Mutating a minibinder against a Bacillaceae anti-sigma factor antagonist

The binder covers a two-part surface on its target, an anti-sigma factor antagonist from Bacillaceae: a hydrophobic patch formed by helices, and a polar edge of acidic loops and serines. The binder is a helical miniprotein of 82 residues. Every structure and binding effect here is computed, and none is measured.

Target sequence: MIQLSYSISGEHIVIQLSGDLDIESTELIEQELIPMLEKYQSIRLDFEKVLFVDSSGIGILMFLVQTLQEQNKEITICNVTAEVMEVLKLLQIPEILGESIFA

Starting binder: NNSKKYSKEEKEEIRKILLKIFEKYIPLPEIIQERFIEVMEESKSEKKKQKIKLRQLESDYRKGKYSEEFKELLEELKKVVN

At the start, binder helix 2 lies against target Met62, Leu90, Leu91, Ile93 and Ile96. Helix 3 runs from target Glu86 and Leu90, past Asp54, Ser55 and Ser56, to Asp20 and Asp22. Each trial mutates the best design so far, called the parent.

Arg35Leu with Val39Ile, both in helix 2, lowers predicted affinity sharply. In the parent, Arg35 rests on target Leu91 and Gln92 and hydrogen-bonds to the latter, while binder Val39 touches target Leu90. The variant cannot be placed reliably on the target. A lost hydrogen bond or crowding by isoleucine could be responsible.

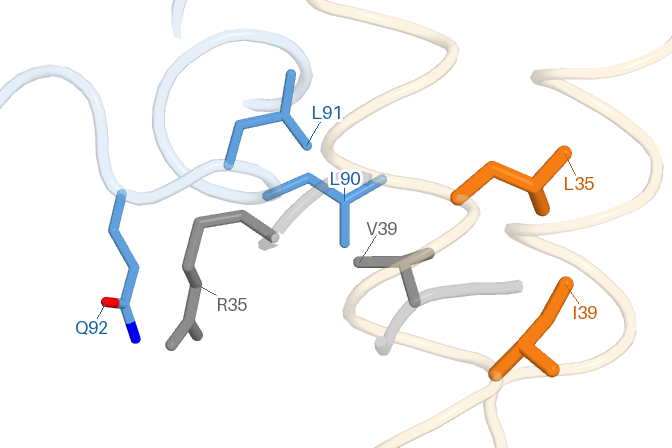
Arg35Leu and Val39Ile are overlaid on the parent's pose, with old side chains gray, new ones orange, and target Leu90, Leu91 and Gln92 blue. In every panel, a dashed line is a polar contact in that particular model; the description keeps to bonds found in a majority of the models.

Under Phe36Ala, the modelled interface becomes far weaker. The parent's ring projects from helix 2 onto target Leu91, and without it no dependable binding arrangement emerges. Alanine probably leaves a gap in the hydrophobic packing.

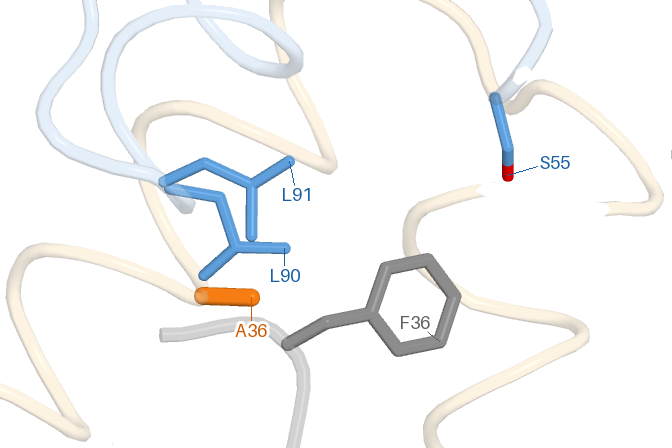
Phe36Ala is overlaid on the parent's pose near target Ser55, Leu90 and Leu91.

The predicted effect of Ile32Val with Lys48Arg, judged against the parent, is an improvement. Val32 in helix 2 still touches target Met62 and Ile93, and Arg48 in helix 3 keeps the salt bridge to target Glu86. These retained contacts do not explain the gain or say which mutation supplies it. Both are carried forward.

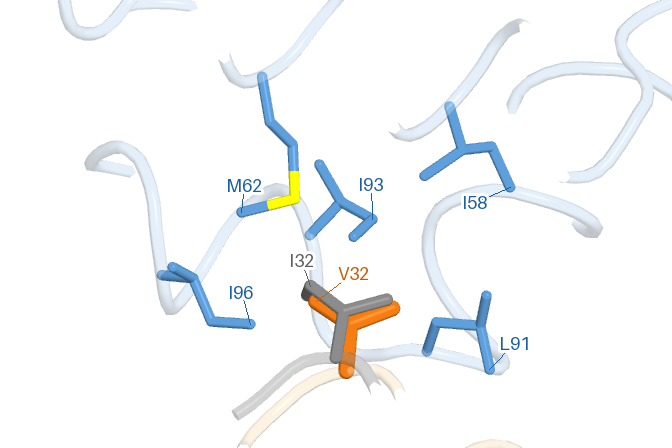
Ile32Val is shown among target Ile58, Met62, Leu91, Ile93 and Ile96.

Arg35His with Arg55Glu leaves predicted affinity about the same, so the parent stays. His35 keeps the packing against target Leu91 and Gln92 but lacks the hydrogen bond that this parent's Arg35 makes to the backbone of target Leu90. In helix 3, Glu55 gives up contact with target Phe52 and a salt bridge to Glu83. Neither arginine appears essential.

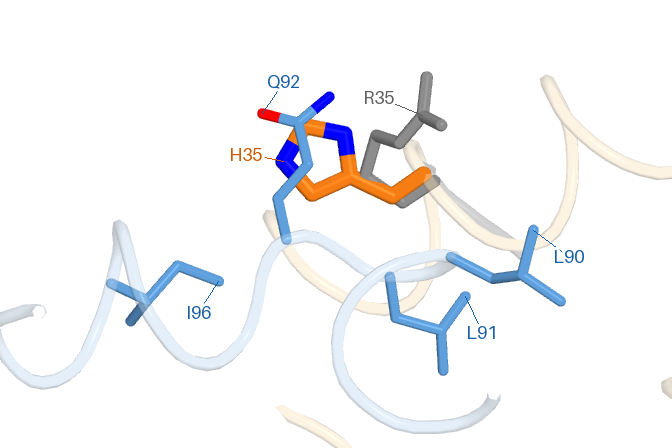
Arg35His is shown beside target Leu90, Leu91 and Gln92.

With Leu28Arg and Arg55Leu, the interface is expected to be much weaker, and the binder finds no convincing position. The parent's Leu28, in the loop before helix 2, grazes target Ser55 and Gly59. Since binder Arg55's contacts with target Phe52 and Glu83 seem dispensable, suspicion falls on the new loop charge, though leucine at 55 may also contribute.

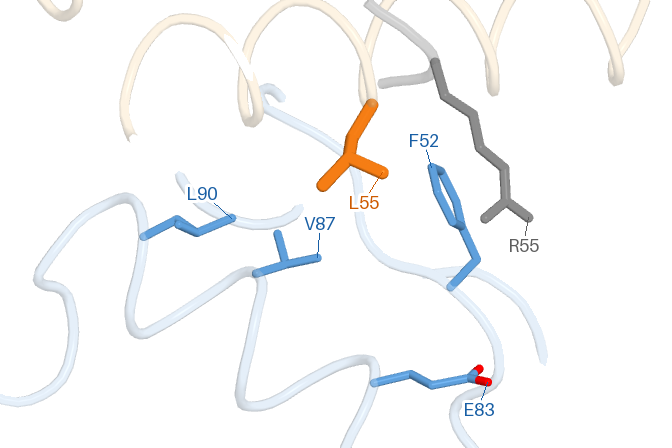
Arg55Leu is shown with target Phe52, Glu83, Val87 and Leu90.

The computed effect of Phe36Ser with Lys63Val is a large reduction in binding, with no trustworthy complex. Serine removes the ring from target Leu91. Valine in helix 3 cannot replace the lysine's salt bridges to target Asp20 and Asp22. Given the alanine result at binder position 36, losing the ring may be explanation enough.

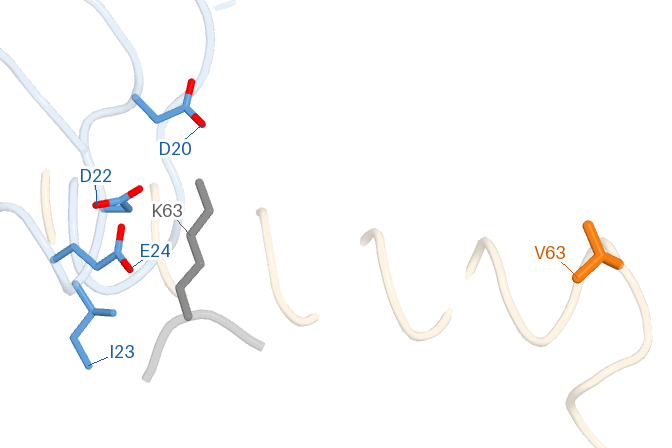
Lys63Val is overlaid on the parent's pose near target Asp20, Asp22 and Glu24.

Leu28Lys with Arg48Val greatly lowers predicted affinity and leaves the binder's placement uncertain. Valine cannot form the salt bridge to target Glu86, and lysine again puts a positive charge where leucine skims target Ser55 and Gly59. The repetition suggests that the loop takes such a charge poorly, although neither trial isolates it.

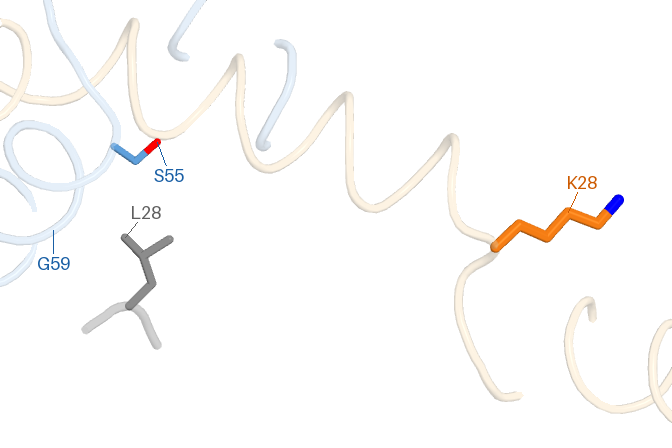
Leu28Lys is overlaid on the parent's pose near target Ser55 and Gly59.

Under Gln56Met, the predicted interface becomes weaker. Gln56 in helix 3 hydrogen-bonds to the backbone of target Val53 and lies against Asp54. Methionine keeps the latter contact and reaches target Val87, while binder Leu28 settles onto target Ser55. The added packing apparently does not make up for a bulky nonpolar group beside a polar backbone.

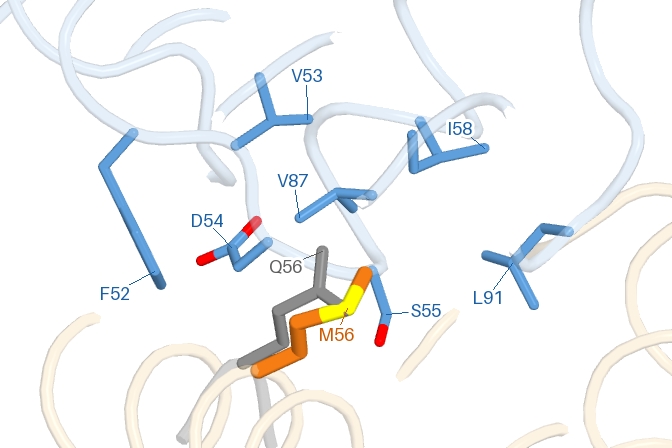
Gln56Met is shown among target Phe52, Val53, Asp54 and Val87.

The effect of Gln56Gly on predicted binding is roughly neutral, and it is not kept. Glycine also loses the hydrogen bond and only brushes target Phe52, Asp54 and Ser55, while binder Leu28 gains contact with target Ile58. That bond therefore looks dispensable, and methionine's penalty more likely comes from a poor fit.

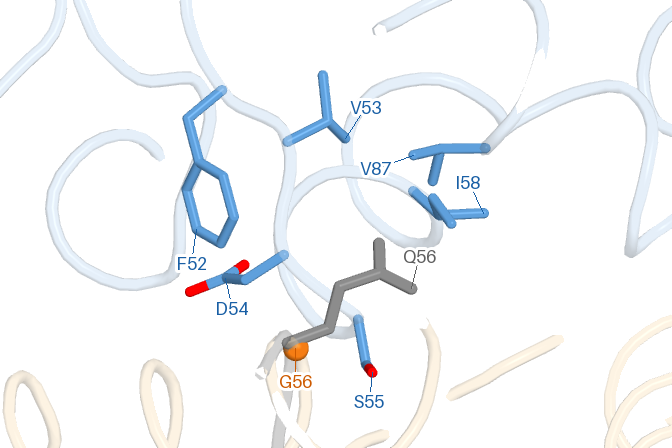
Gln56Gly is shown beside target Phe52, Val53, Asp54 and Ser55.

Leu28Phe with Asp60Ala lowers predicted affinity. Phe28 makes fuller contact than leucine, meeting target Ser55, Ile58 and Gly59. In helix 3, however, Ala60 loses the aspartate's hydrogen bonds to the backbones and side chains of target Ser55 and Ser56. A carboxylate suits the exposed amides at the start of a helix, which may outweigh repulsion from nearby target Asp54. Either mutation could cause the decline.

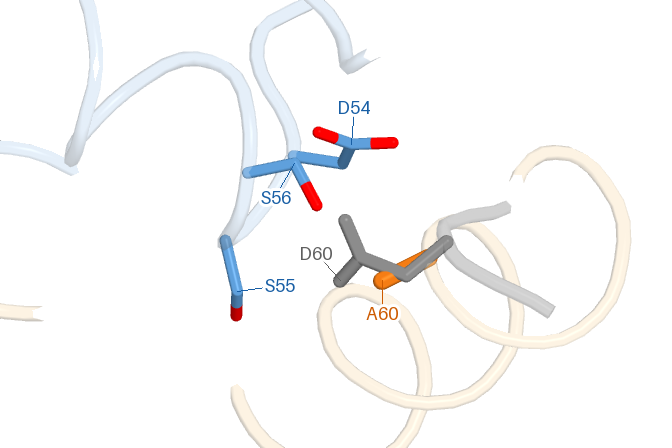
Asp60Ala is shown with target Asp54, Ser55 and Ser56.

With Phe36Trp and Arg48Thr, the modelled interface weakens. Tryptophan stays on target Leu91 and adds a hydrogen bond to target Ser55, while threonine loses the salt bridge to target Glu86. The complex remains defined, suggesting that a larger ring is better tolerated than alanine. The cost may lie in its bulk or in the missing charge.

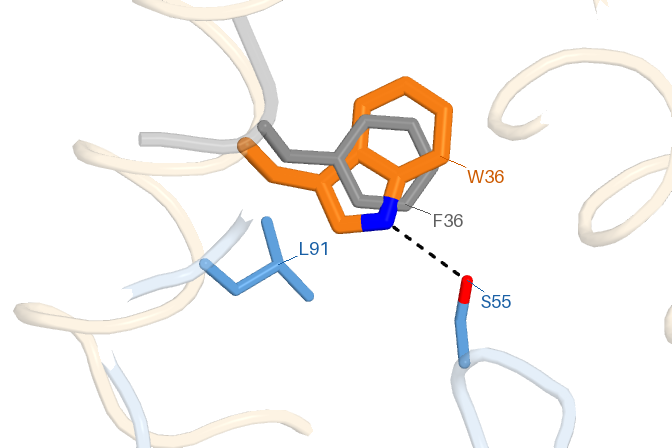
Phe36Trp is shown beside target Ser55 and Leu91.

The predicted effect of Val32Asn with Arg48Lys is a steep reduction in binding, without a reliable docked structure. Lys48 already pairs with target Glu86 in the starting binder, so asparagine is the likelier cause. Its amide would find few hydrogen-bond partners where valine meets target Met62 and Ile93.

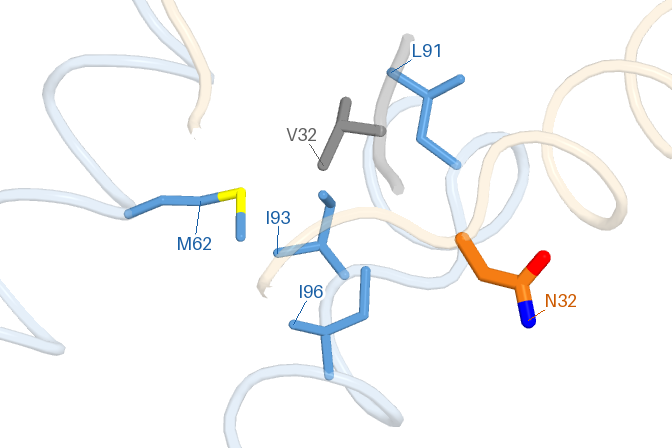
Val32Asn is overlaid on the parent's pose near target Met62, Leu91, Ile93 and Ile96.

Phe36Leu cuts predicted affinity severely, and no clear binding mode remains. Leucine is hydrophobic, yet it does not substitute for the ring against target Leu91. Together with alanine, serine and tryptophan, this points to a need for aromatic size or shape, perhaps also to support the binder's own fold.

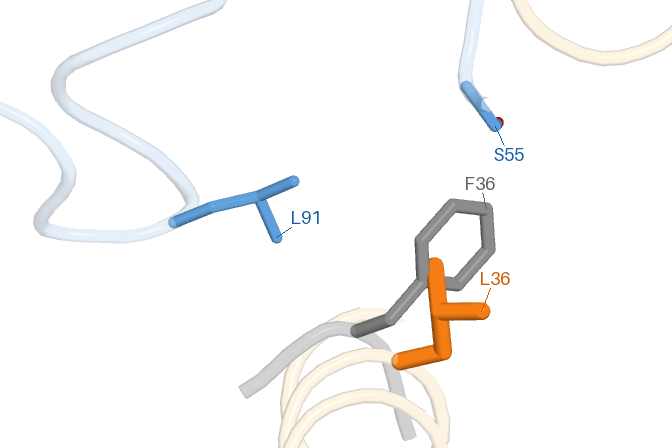
Phe36Leu is overlaid on the parent's pose near target Ser55 and Leu91.

Under Val32Leu and Arg35Leu, the computed interface becomes far weaker and its geometry uncertain. Leu32 may fit target Met62 and Ile93 less well than beta-branched valine or isoleucine. Leu35 has now accompanied two large losses, whereas histidine is tolerated, so the site beside target Gln92 may prefer a polar side chain.

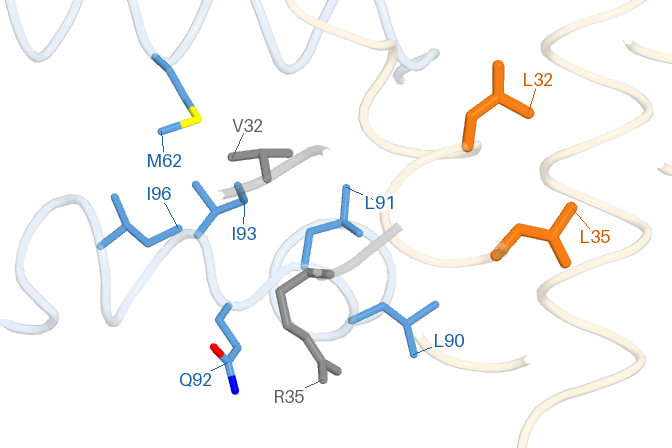
Val32Leu and Arg35Leu are overlaid on the parent's pose near target Met62, Leu90, Leu91, Gln92 and Ile93.

The effect of Arg35Ser with Ser59Arg is a large drop in predicted binding, leaving no credible placement. Serine at 35 is probably too short to cover target Leu91 and Gln92. In helix 3, the parent's Ser59 nestles against target Phe52 and hydrogen-bonds to Asp54, where arginine may be too bulky despite its complementary charge.

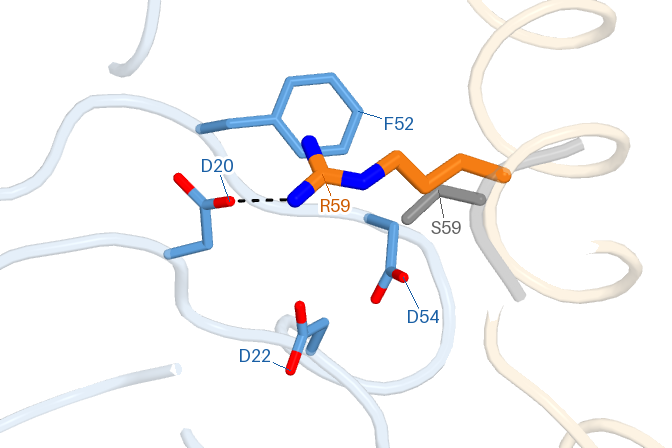
Ser59Arg is shown with target Asp20, Asp22, Phe52 and Asp54.

Lys53Leu raises predicted affinity greatly and is carried forward. Both side chains reach from helix 3 to target Leu90 and Leu91, but leucine presumably covers them without the cost of partly burying a charge. Elsewhere, binder Leu28, Ile52 and Gln56 gain contacts with target Ser55, Glu86 and Val87 respectively, while binder Lys63 leaves target Glu24.

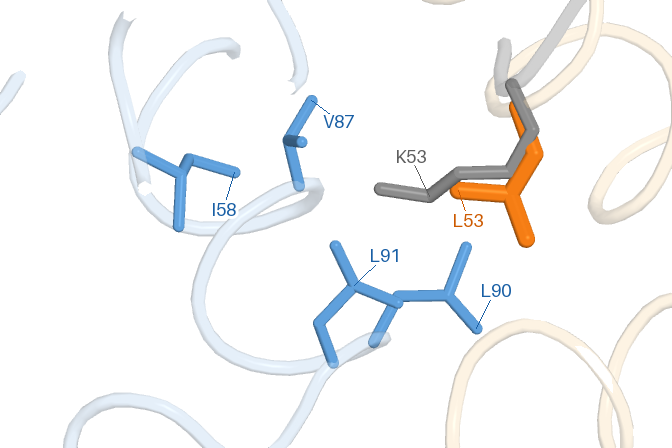
Lys53Leu is shown among target Ile58, Val87, Leu90 and Leu91.

Under Glu9Lys, the predicted interface is neither clearly stronger nor weaker, and the parent is retained. Position 9 lies in helix 1 and makes no lasting target contact with either side chain, which probably explains why reversing its charge matters little.

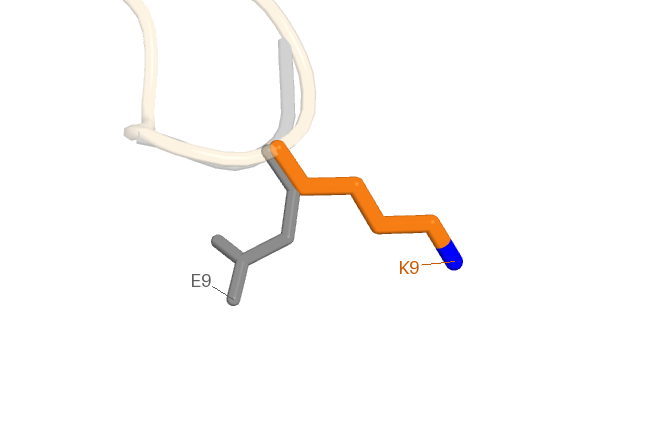
Glu9Lys is shown with no target residue close enough to draw.

The modelled effect of Leu28His with Asp60Asn is a large reduction in binding. His28 leaves target Ser55 for Gly59, Ile60 and Phe63 and hydrogen-bonds to target Glu30. Of the aspartate's network, Asn60 keeps only hydrogen bonding to target Ser56. The binder seems to shift: its Val32 loses target Met62 and Ile93, while its Phe22, Pro27 and Ile31 gain contacts. Either mutation could drive this rearrangement.

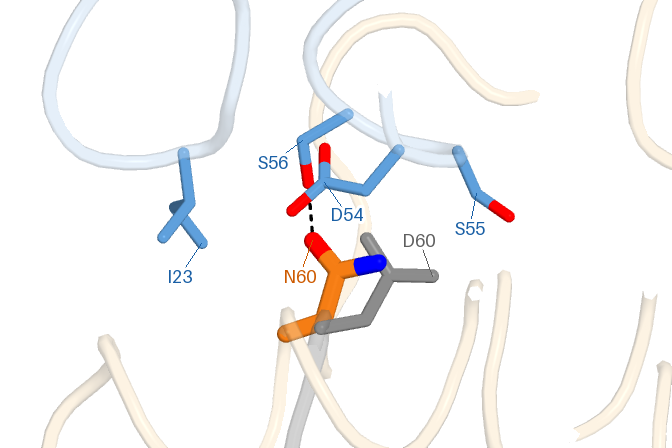
Asp60Asn is shown beside target Ile23, Asp54, Ser55 and Ser56.

Leu28Phe with Tyr61Phe lowers predicted affinity. Phe28 keeps contact with target Ser55 and adds Ile58, while position 61 in helix 3 has no steady partner on the target before or after. The contacts do not explain the loss, though extra packing by Phe28 again comes without a net gain.

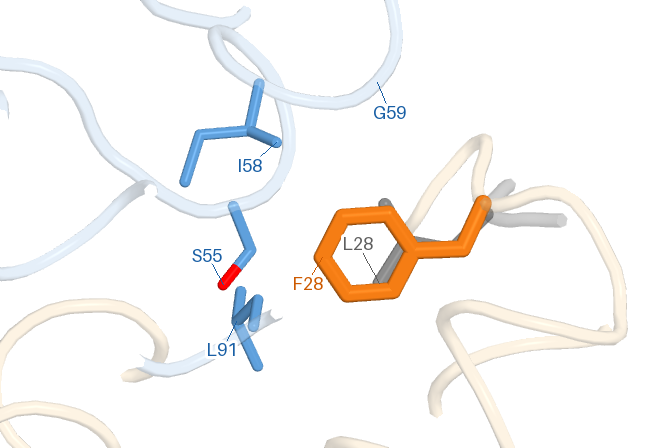
Leu28Phe is shown with target Ser55, Ile58, Gly59 and Leu91.

The best design overall carries Ile32Val, Lys48Arg and Lys53Leu. It is predicted to bind far better than the starting binder, with a confidently modelled interface.

Final binder: NNSKKYSKEEKEEIRKILLKIFEKYIPLPEIVQERFIEVMEESKSEKRKQKILLRQLESDYRKGKYSEEFKELLEELKKVVN

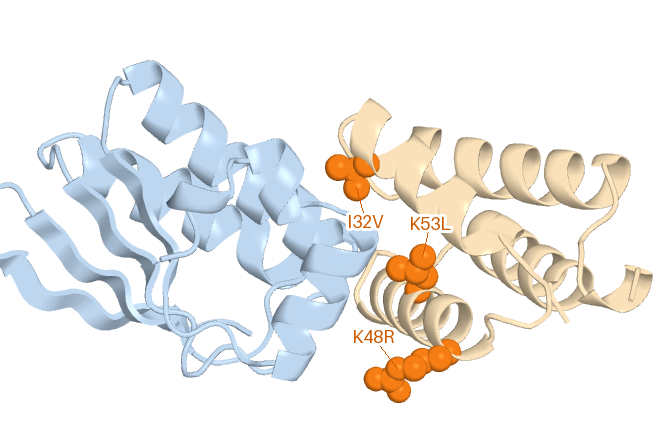
The whole final complex is shown with the target pale blue, the binder pale orange and the side chains that differ from the start as orange spheres.

The predictions favor well-fitted hydrophobic cover over target Leu90, Leu91, Met62 and Ile93. The firmest evidence, from single mutations, supports leucine over lysine at binder position 53 and phenylalanine over alanine or leucine at 36. Paired mutations suggest a beta-branched hydrophobic residue at binder position 32 and a sizeable polar one, arginine or histidine, at 35.

Around that patch, the favored design pairs binder Arg48 with target Glu86, binder Ser59 with target Asp54, binder Asp60 with target Ser55 and Ser56, and binder Lys63 with target Asp20 and Asp22, though none of these is tested alone. On the binder, the predictions tolerate lysine at 9, glutamate at 55 and glycine at 56. They argue against methionine at 56 and, less certainly, against charged or aromatic replacements for Leu28, asparagine or leucine at 32, and leucine or serine at 35.